Swaps in a nanobody designed against UPF0225 protein A7K94_0212650

The target is UPF0225 protein A7K94_0212650 from Geodermatophilaceae, or possibly one domain of it. Its site consists mostly of strands and loops, including the C-terminal stretch.

Target sequence: MPPRRCPCDSGLPYAECCGRLHDGLRLEGTAAAATAEQLMRSRYSAFVVGDPAYLLATWHSTTRPRTLQLDPNVRWTGLAVLHTTGGTLLAAEGTVEFRASYVVDGAPGSQHENSRFAREDGAWRYLDGIALA

Starting nanobody (VHH): QVQLQESGGGLVQAGGSLRLSCAASGYTDSINSMGWYRQAPGKEREFVAAISSGGGTLYADSVKGRFTISRDNAKNTVYLQMNSLKPEDTAVYYCAAQVYGSFIRMYWGQGTQVTVSS

A model of the two together, with the target as the first chain:
Amino acid sequence: MPPRRCPCDSGLPYAECCGRLHDGLRLEGTAAAATAEQLMRSRYSAFVVGDPAYLLATWHSTTRPRTLQLDPNVRWTGLAVLHTTGGTLLAAEGTVEFRASYVVDGAPGSQHENSRFAREDGAWRYLDGIALA
Amino acid sequence: QVQLQESGGGLVQAGGSLRLSCAASGYTDSINSMGWYRQAPGKEREFVAAISSGGGTLYADSVKGRFTISRDNAKNTVYLQMNSLKPEDTAVYYCAAQVYGSFIRMYWGQGTQVTVSS
């Protein structure tokens, strides 16, 4: 069931924010993130709504896993973007440092990660990420 | 799940070198990155170095130029070459793996003690 508000915490409805990118990929393949940050936020939202196809499709071909199974026991509760490098409209590469909050088995937690992004065939793709603790 | 086994810690004099190893086993296909974190007595655990699935590396400023992280993909093993060791590097060093599909699924090794005497 898609959320009413976008999980990425933009303040917009899901359908007008990350949902547009999710639907654009699925329906036409023509809507794409303009920046690395936009891609990162849309991938976070894909984890929240349980859309592994979007995650795989936006993964860089050199690092993409063969299969992806999302953990149904994780409830994502928030996203904060802390820092970015590159990743702009004209950049070839970028990073996004973020903290994602969650609950598992009633216990709150967070993940602090620096994720790398690069263009592949003109589109932003997720390369990988490093947990900063 | 993922299991991590560290080795290579020990006692060394300042200026010396050690090489830490961390072998991953289990469900390793979904590992996003592997790295080293350390905790000295009375301090919080801090990031040291990591290597991502795409081969990217990241180092804490305090170890840049002295430590080198590398990976043997065939063995699912990461190494931390620690050169020019200082007493400030004394800590328990933990290997960790971050797994896709669950941002919260950091898998940790038991830790290996590194002690640098002056």

All structures and binding effects here come from computation, not measurement. Numbering runs sequentially along each chain, without an antibody scheme. Each variant is made from the parent sequence, the best design so far, and its swaps are kept only if it is predicted to do better.

1. Is N32Y with S33I a neutral change for binding? Prediction: No, it is highly detrimental. In the parent sequence, both CDR1 residues hydrogen-bond to the backbone of target G129, while N32 also bonds to target Y126 and S33 rests against target I130. The variant has no reliable pose. Bulkier side chains may disrupt this polar fit, though neither swap is isolated.

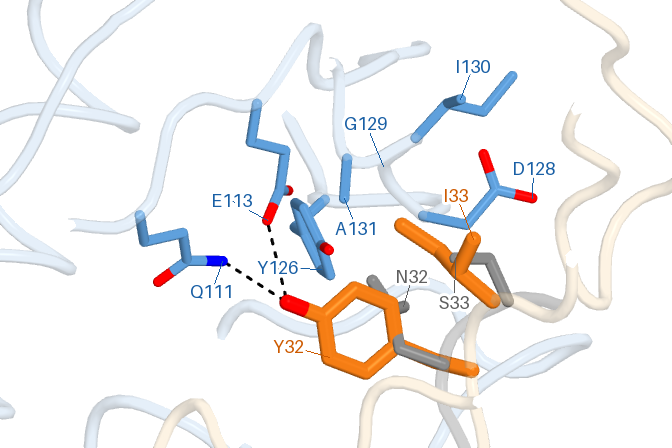
N32Y and S33I (old side chains gray, new orange), with target residues including Y126, G129 and I130 in blue. Here and below, any dashes link polar atoms that lie close in one sampled model; some don't hold up in repeat predictions, and the text doesn't count them.

2. Does A50V with L58E improve binding, or is it a liability? Prediction: It is a liability. Both original CDR2 residues lie against target I130, and the variant cannot be placed with confidence. Crowding that hydrophobic side chain or setting a charge beside it could be responsible.

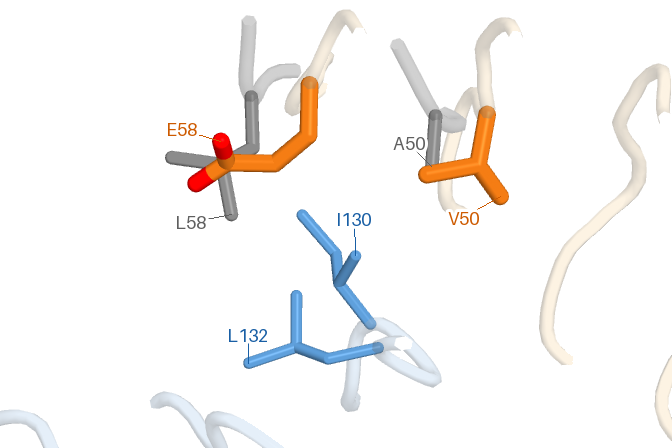
A50V and L58E with target I130 and L132.

3. Does A50V with R105N tighten or loosen the modelled complex? Prediction: It loosens the complex. Binder A50 originally meets target I130, whereas R105 in CDR3 only grazes target D71. The new pose is uncertain. Two setbacks sharing A50V suggest, without proving, that branched valine is too big here.

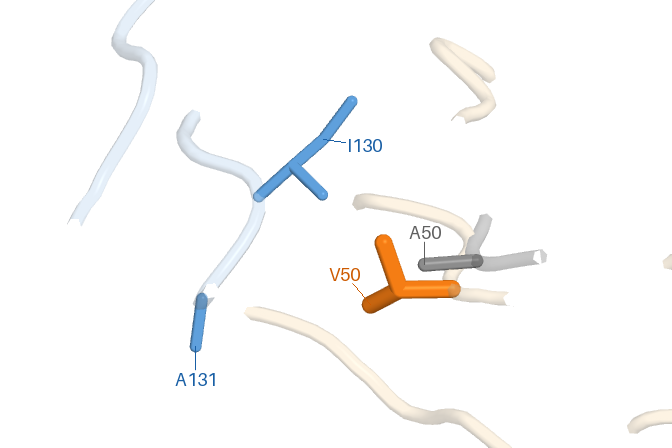
A50V with target I130 and A131.

4. After G101Y and F103L, does binding go down? Prediction: No, it stays about level. In CDR3, G101's backbone hydrogen bond with target D71 gives way to tyrosine brushing target Q69. Binder F103 contacts target F47, W76 and Q111, while the smaller leucine keeps only F47. The contacts do not explain why these losses are tolerated.

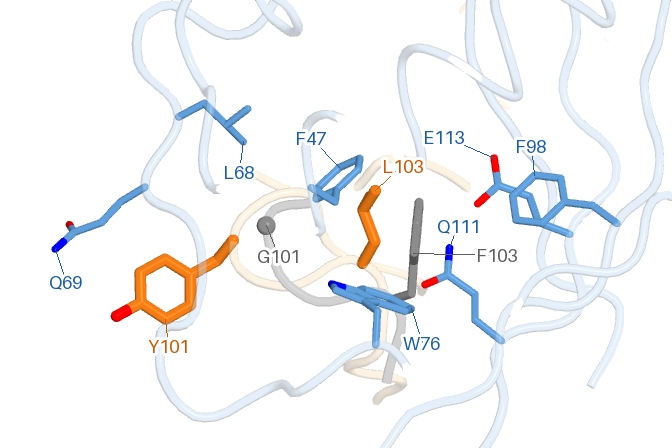
G101Y and F103L with target F47, Q69, W76 and Q111.

5. Does the S33D and L58M variant represent an improvement in binding? Prediction: No, a regression. Binder S33 originally bonds to the backbone of target G129, and both replaced residues touch target I130. No dependable pose emerges. Aspartate might be repelled by target D128, but methionine could also contribute.

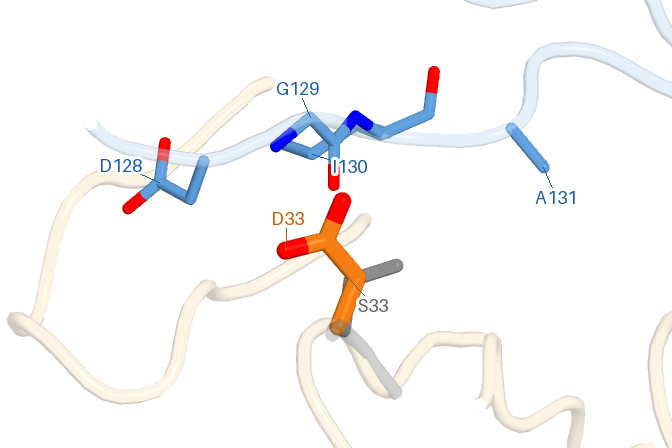
S33D overlaid on the parent's pose, with target D128, G129 and I130.

6. Is S53A with G54I harmful or helpful? Prediction: Neither, apparently. In CDR2, alanine loses S53's faint contacts, and isoleucine trades G54's backbone bond to target D128 for packing against target T63 and L127. The pose shifts: among other changes, binder S102 gains a bond to target E113 while binder I104 leaves target V74 and Y102. Gains and losses may cancel.

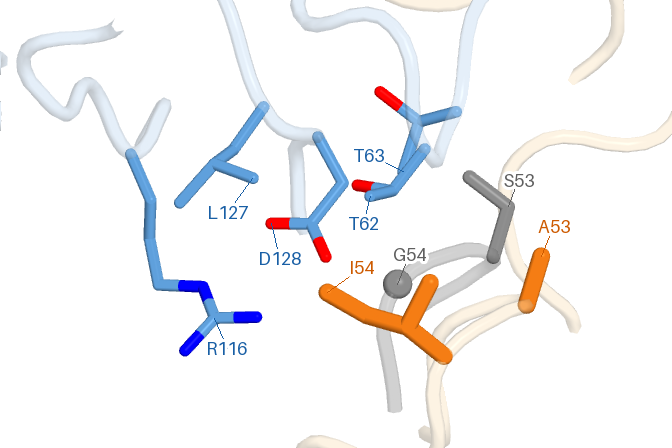
S53A and G54I with target T63, L127 and D128.

7. Is Y100R neutral as far as binding goes? Prediction: Yes, roughly neutral. This CDR3 tyrosine leans on target W59, whereas arginine lies against target P65. Binder I104 gains a backbone bond to target Q111 and loses contact with target V104, seemingly an even exchange.

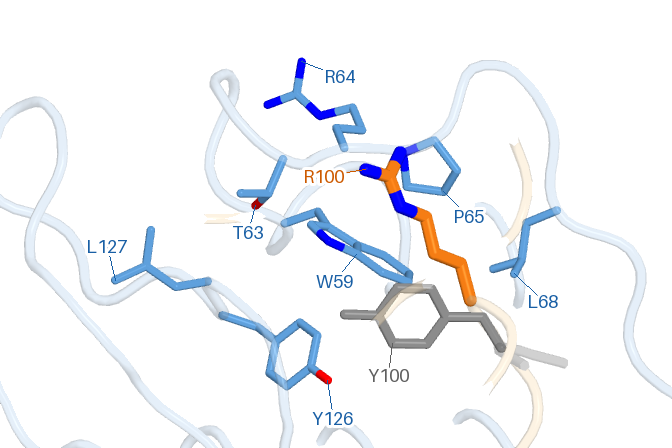
Y100R with target W59 and P65.

8. Does L58F improve binding, or is it a liability? Prediction: Neither; it is about neutral. Phenylalanine covers target I130 as leucine does, suggesting that either hydrophobic shape serves. Elsewhere, binder N32 picks up target D128, and binder F103 exchanges target Q111 for Y44.

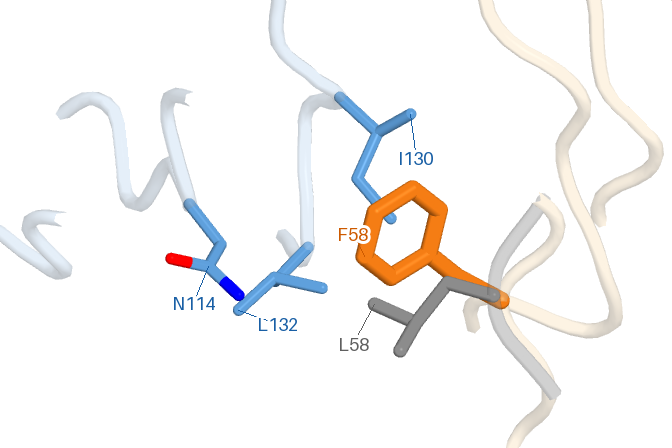
L58F with target N114, I130 and L132.

9. In the model, does Y100R with G101L tighten or loosen the complex? Prediction: It tightens the complex, and this variant becomes the parent sequence. Arginine keeps tyrosine's contact with target W59 and hydrogen-bonds to target Y126, which binder N32 releases. Leucine gives up glycine's bond to target D71 and only skims target Q69. Binder Y37 and W108 gain contacts with target A133. Since Y100R alone is neutral, G101L appears to matter, perhaps by repositioning CDR3.

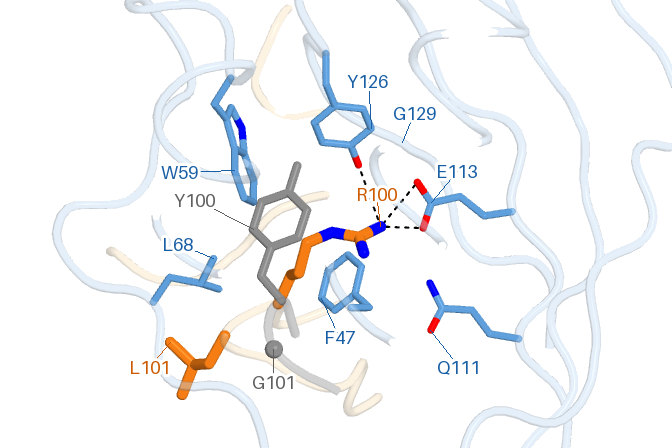
Y100R and G101L with target W59, L68 and Y126.

10. Does binding fall after I51N and S52N? Prediction: Yes, sharply. In the parent's CDR2, I51 hardly reaches target I130, but S52 nestles against target D128 and hydrogen-bonds to it. The variant lacks a trustworthy pose. Asparagine may be too long to replace serine, or losing isoleucine may unsettle the nanobody's own packing.

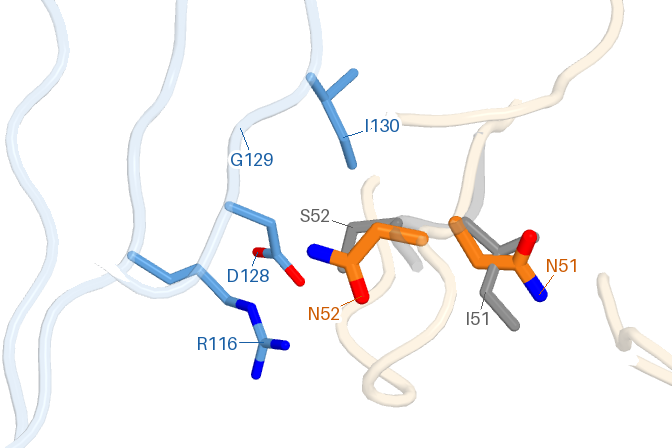
I51N and S52N overlaid on the parent's pose, with target D128 and I130.

11. Is the I104T variant an improvement? Prediction: No; binding is about the same. This CDR3 isoleucine rests against target Q111 and A131, while threonine instead bonds through its backbone to target Y102. The new bond may offset the lost packing.

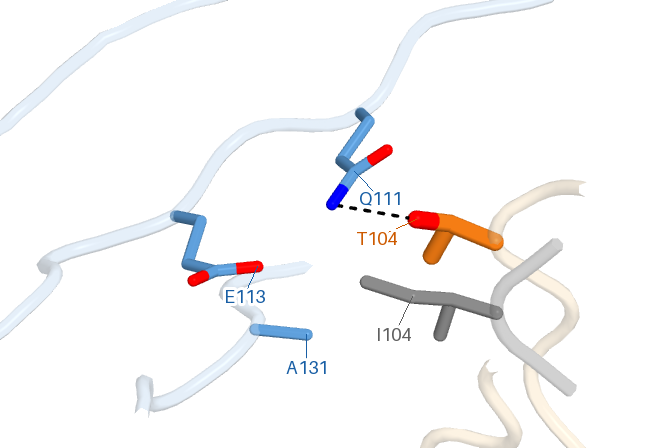
I104T with target Q111, E113 and A131.

12. Is S52P harmful or helpful? Prediction: Very harmful, apparently. Proline removes the serine that bonds to target D128, and no convincing pose remains. This lone swap shows that binder position 52 is sensitive, probably because proline cannot donate a hydrogen bond and also constrains the CDR2 backbone.

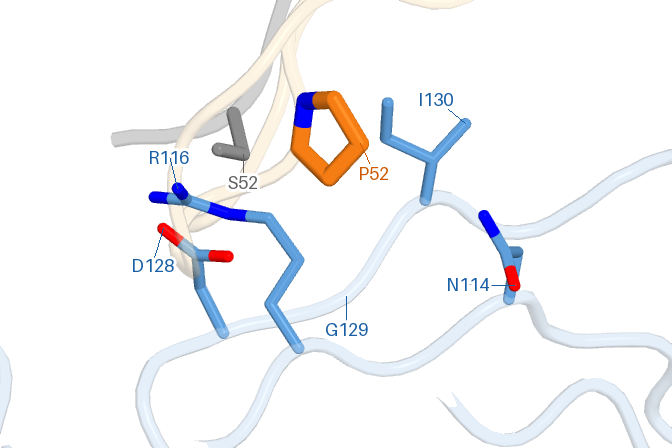
S52P overlaid on the parent's pose, with target R116, D128 and I130.

13. Is G56S with S102A a neutral change? Prediction: No, it is strongly detrimental. In the parent sequence, G56 in CDR2 just brushes target R116 and I130, while S102 in CDR3 touches target L70 and bonds to the backbone of target D71. The variant's placement is unresolved. Losing either serine's hydroxyl or glycine's backbone freedom could explain the drop.

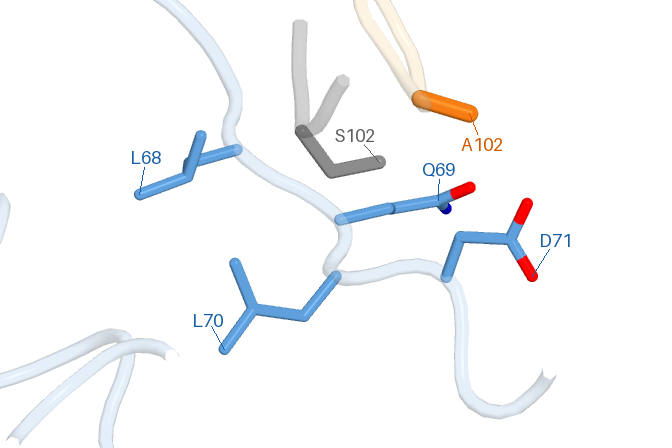
S102A overlaid on the parent's pose, with target L70 and D71.

14. Does A50I with G56S improve binding, or is it a liability? Prediction: It is a major liability. Binder A50 originally sits against target I130, with binder G56 at the interface's edge. The variant has no reliable pose. Crowding at position 50 again seems plausible, but G56S also appears in the previous setback, so the cause stays open.

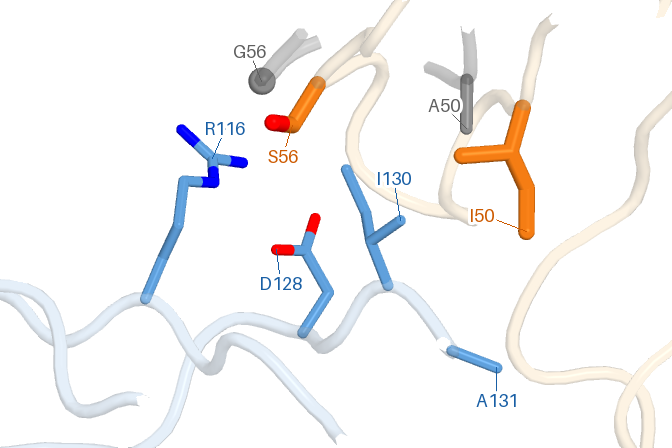
A50I and G56S with target R116, D128 and I130.

15. Does T57Y with R100L tighten or loosen the computed complex? Prediction: It tightens it, and both swaps join the parent sequence. In CDR2, tyrosine only grazes target I130, as threonine does. Leucine offers target W59 a nonpolar surface but loses arginine's bond to target Y126. Binder N32 and S33 regain their bonds to target Y126 and G129, respectively, while contacts with target A133 lapse. Restored CDR1 bonding may explain the gain, which cannot be assigned to either swap.

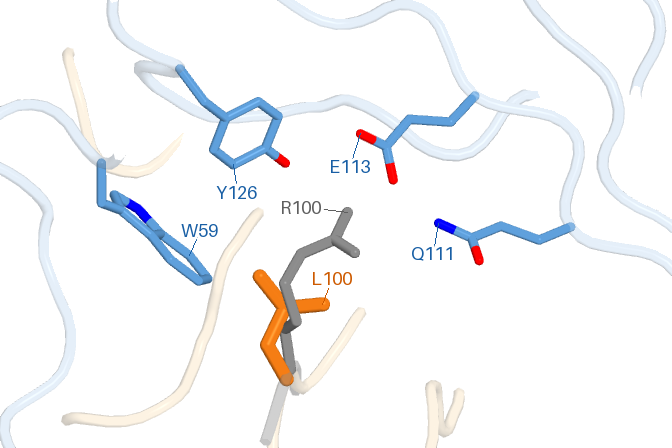
R100L with target W59 and Y126.

16. After G55D and L58I, does binding go down? Prediction: Yes, a long way. In the parent's CDR2, G55 lightly touches target R116 and D128, and L58 covers target I130 and L132. The new pose is unclear. Aspartate might repel target D128 or strain the turn, and isoleucine's branching might fit poorly.

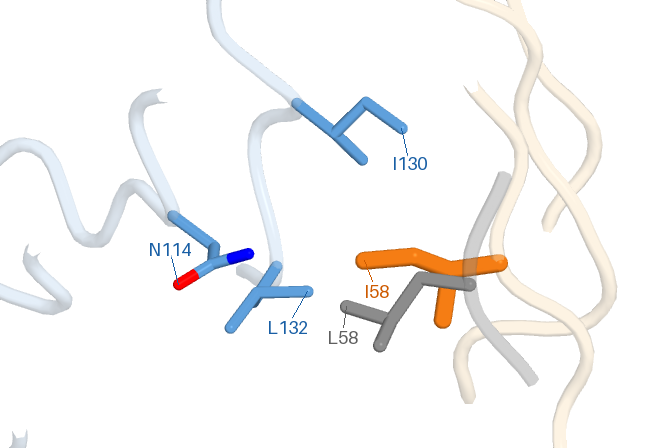
L58I with target N114, I130 and L132.

17. Does the L101R and F103D variant represent an improvement? Prediction: No, a regression. Leucine only skims target L68 and Q69, whereas arginine lies against target F47 and F98. However, phenylalanine's packing with target V74 and Y102 disappears, and aspartate finds no lasting partner. Binder S33 also loses its bond to target G129. A short, charged side chain probably suits F103's hydrophobic patch poorly, though both swaps may contribute.

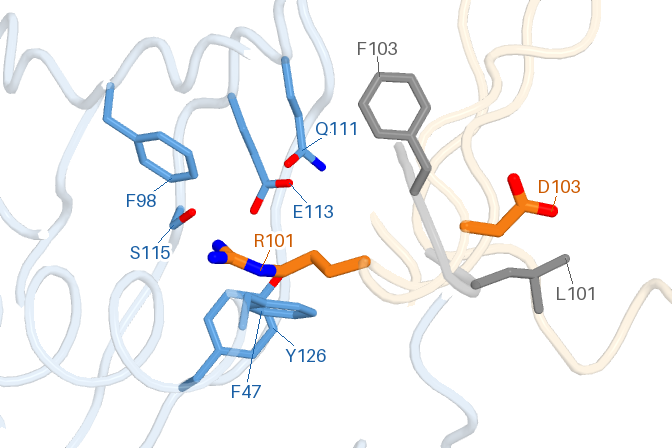
L101R and F103D, with the parent overlaid on the variant's pose, beside target F47 and F98.

18. Is L58Q harmful or helpful? Prediction: Helpful, apparently, and the swap is kept. Leucine contacts target I130 and L132; glutamine retains I130 and adds a hydrogen bond to target N114. Its methylene groups seem to preserve packing while its amide reaches a polar partner. That apparently outweighs binder N32 losing its bond to target G129 and binder S33 leaving target I130.

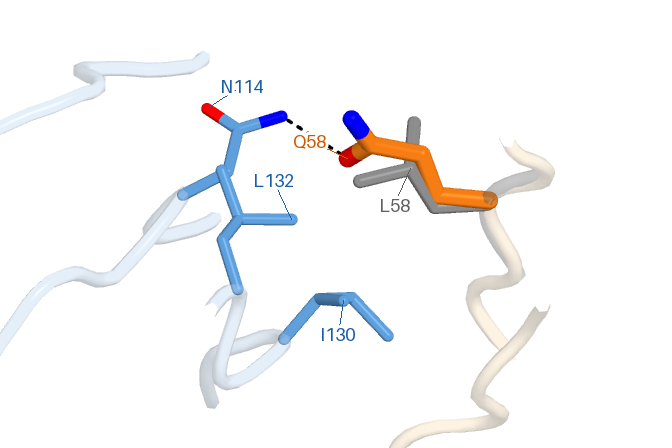
L58Q with target N114, I130 and L132.

The best design overall carries T57Y, L58Q, Y100L and G101L. It is predicted to bind far better than the starting nanobody, with moderate confidence in the modelled interface.

Final sequence: QVQLQESGGGLVQAGGSLRLSCAASGYTDSINSMGWYRQAPGKEREFVAAISSGGGYQYADSVKGRFTISRDNAKNTVYLQMNSLKPEDTAVYYCAAQVLLSFIRMYWGQGTQVTVSS

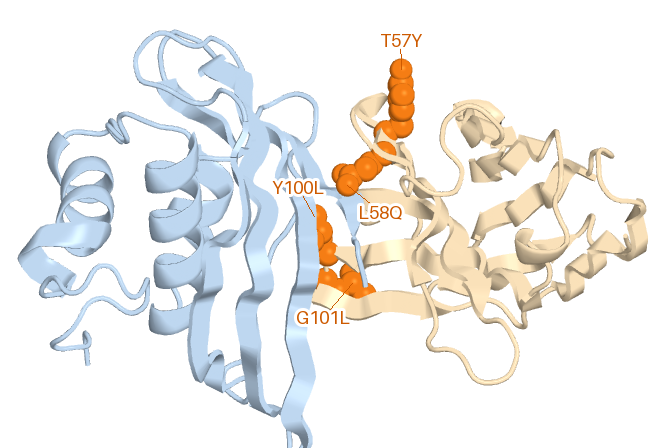
The final complex, with the target pale blue, the binder pale orange and side chains that differ from the start as orange spheres.

The predictions favor a close fit along target Y126 to L132. Small polar binder residues supply hydrogen bonds: N32 to target Y126, and S52 and the G54 backbone to target D128. Binder F47, A50 and Q58 surround target I130, with the glutamine also bonding to target N114. Binder Y37, Q98 and M106 hold target A131, and binder D29 forms a salt bridge with target R66.

In CDR3, the favored design sets leucine 100 against target W59, bonds S102 to target D71 through their backbones, and places hydrophobic F103 on target V74, Y102 and V104. Binder L101 may help indirectly.

The predictions argue most directly against proline at binder position 52. With less certainty, because the swaps come in pairs, they also discourage bulk at 32, 33 and 50, acidic side chains at 33, 55, 58 and 103, and replacing G56 or S102.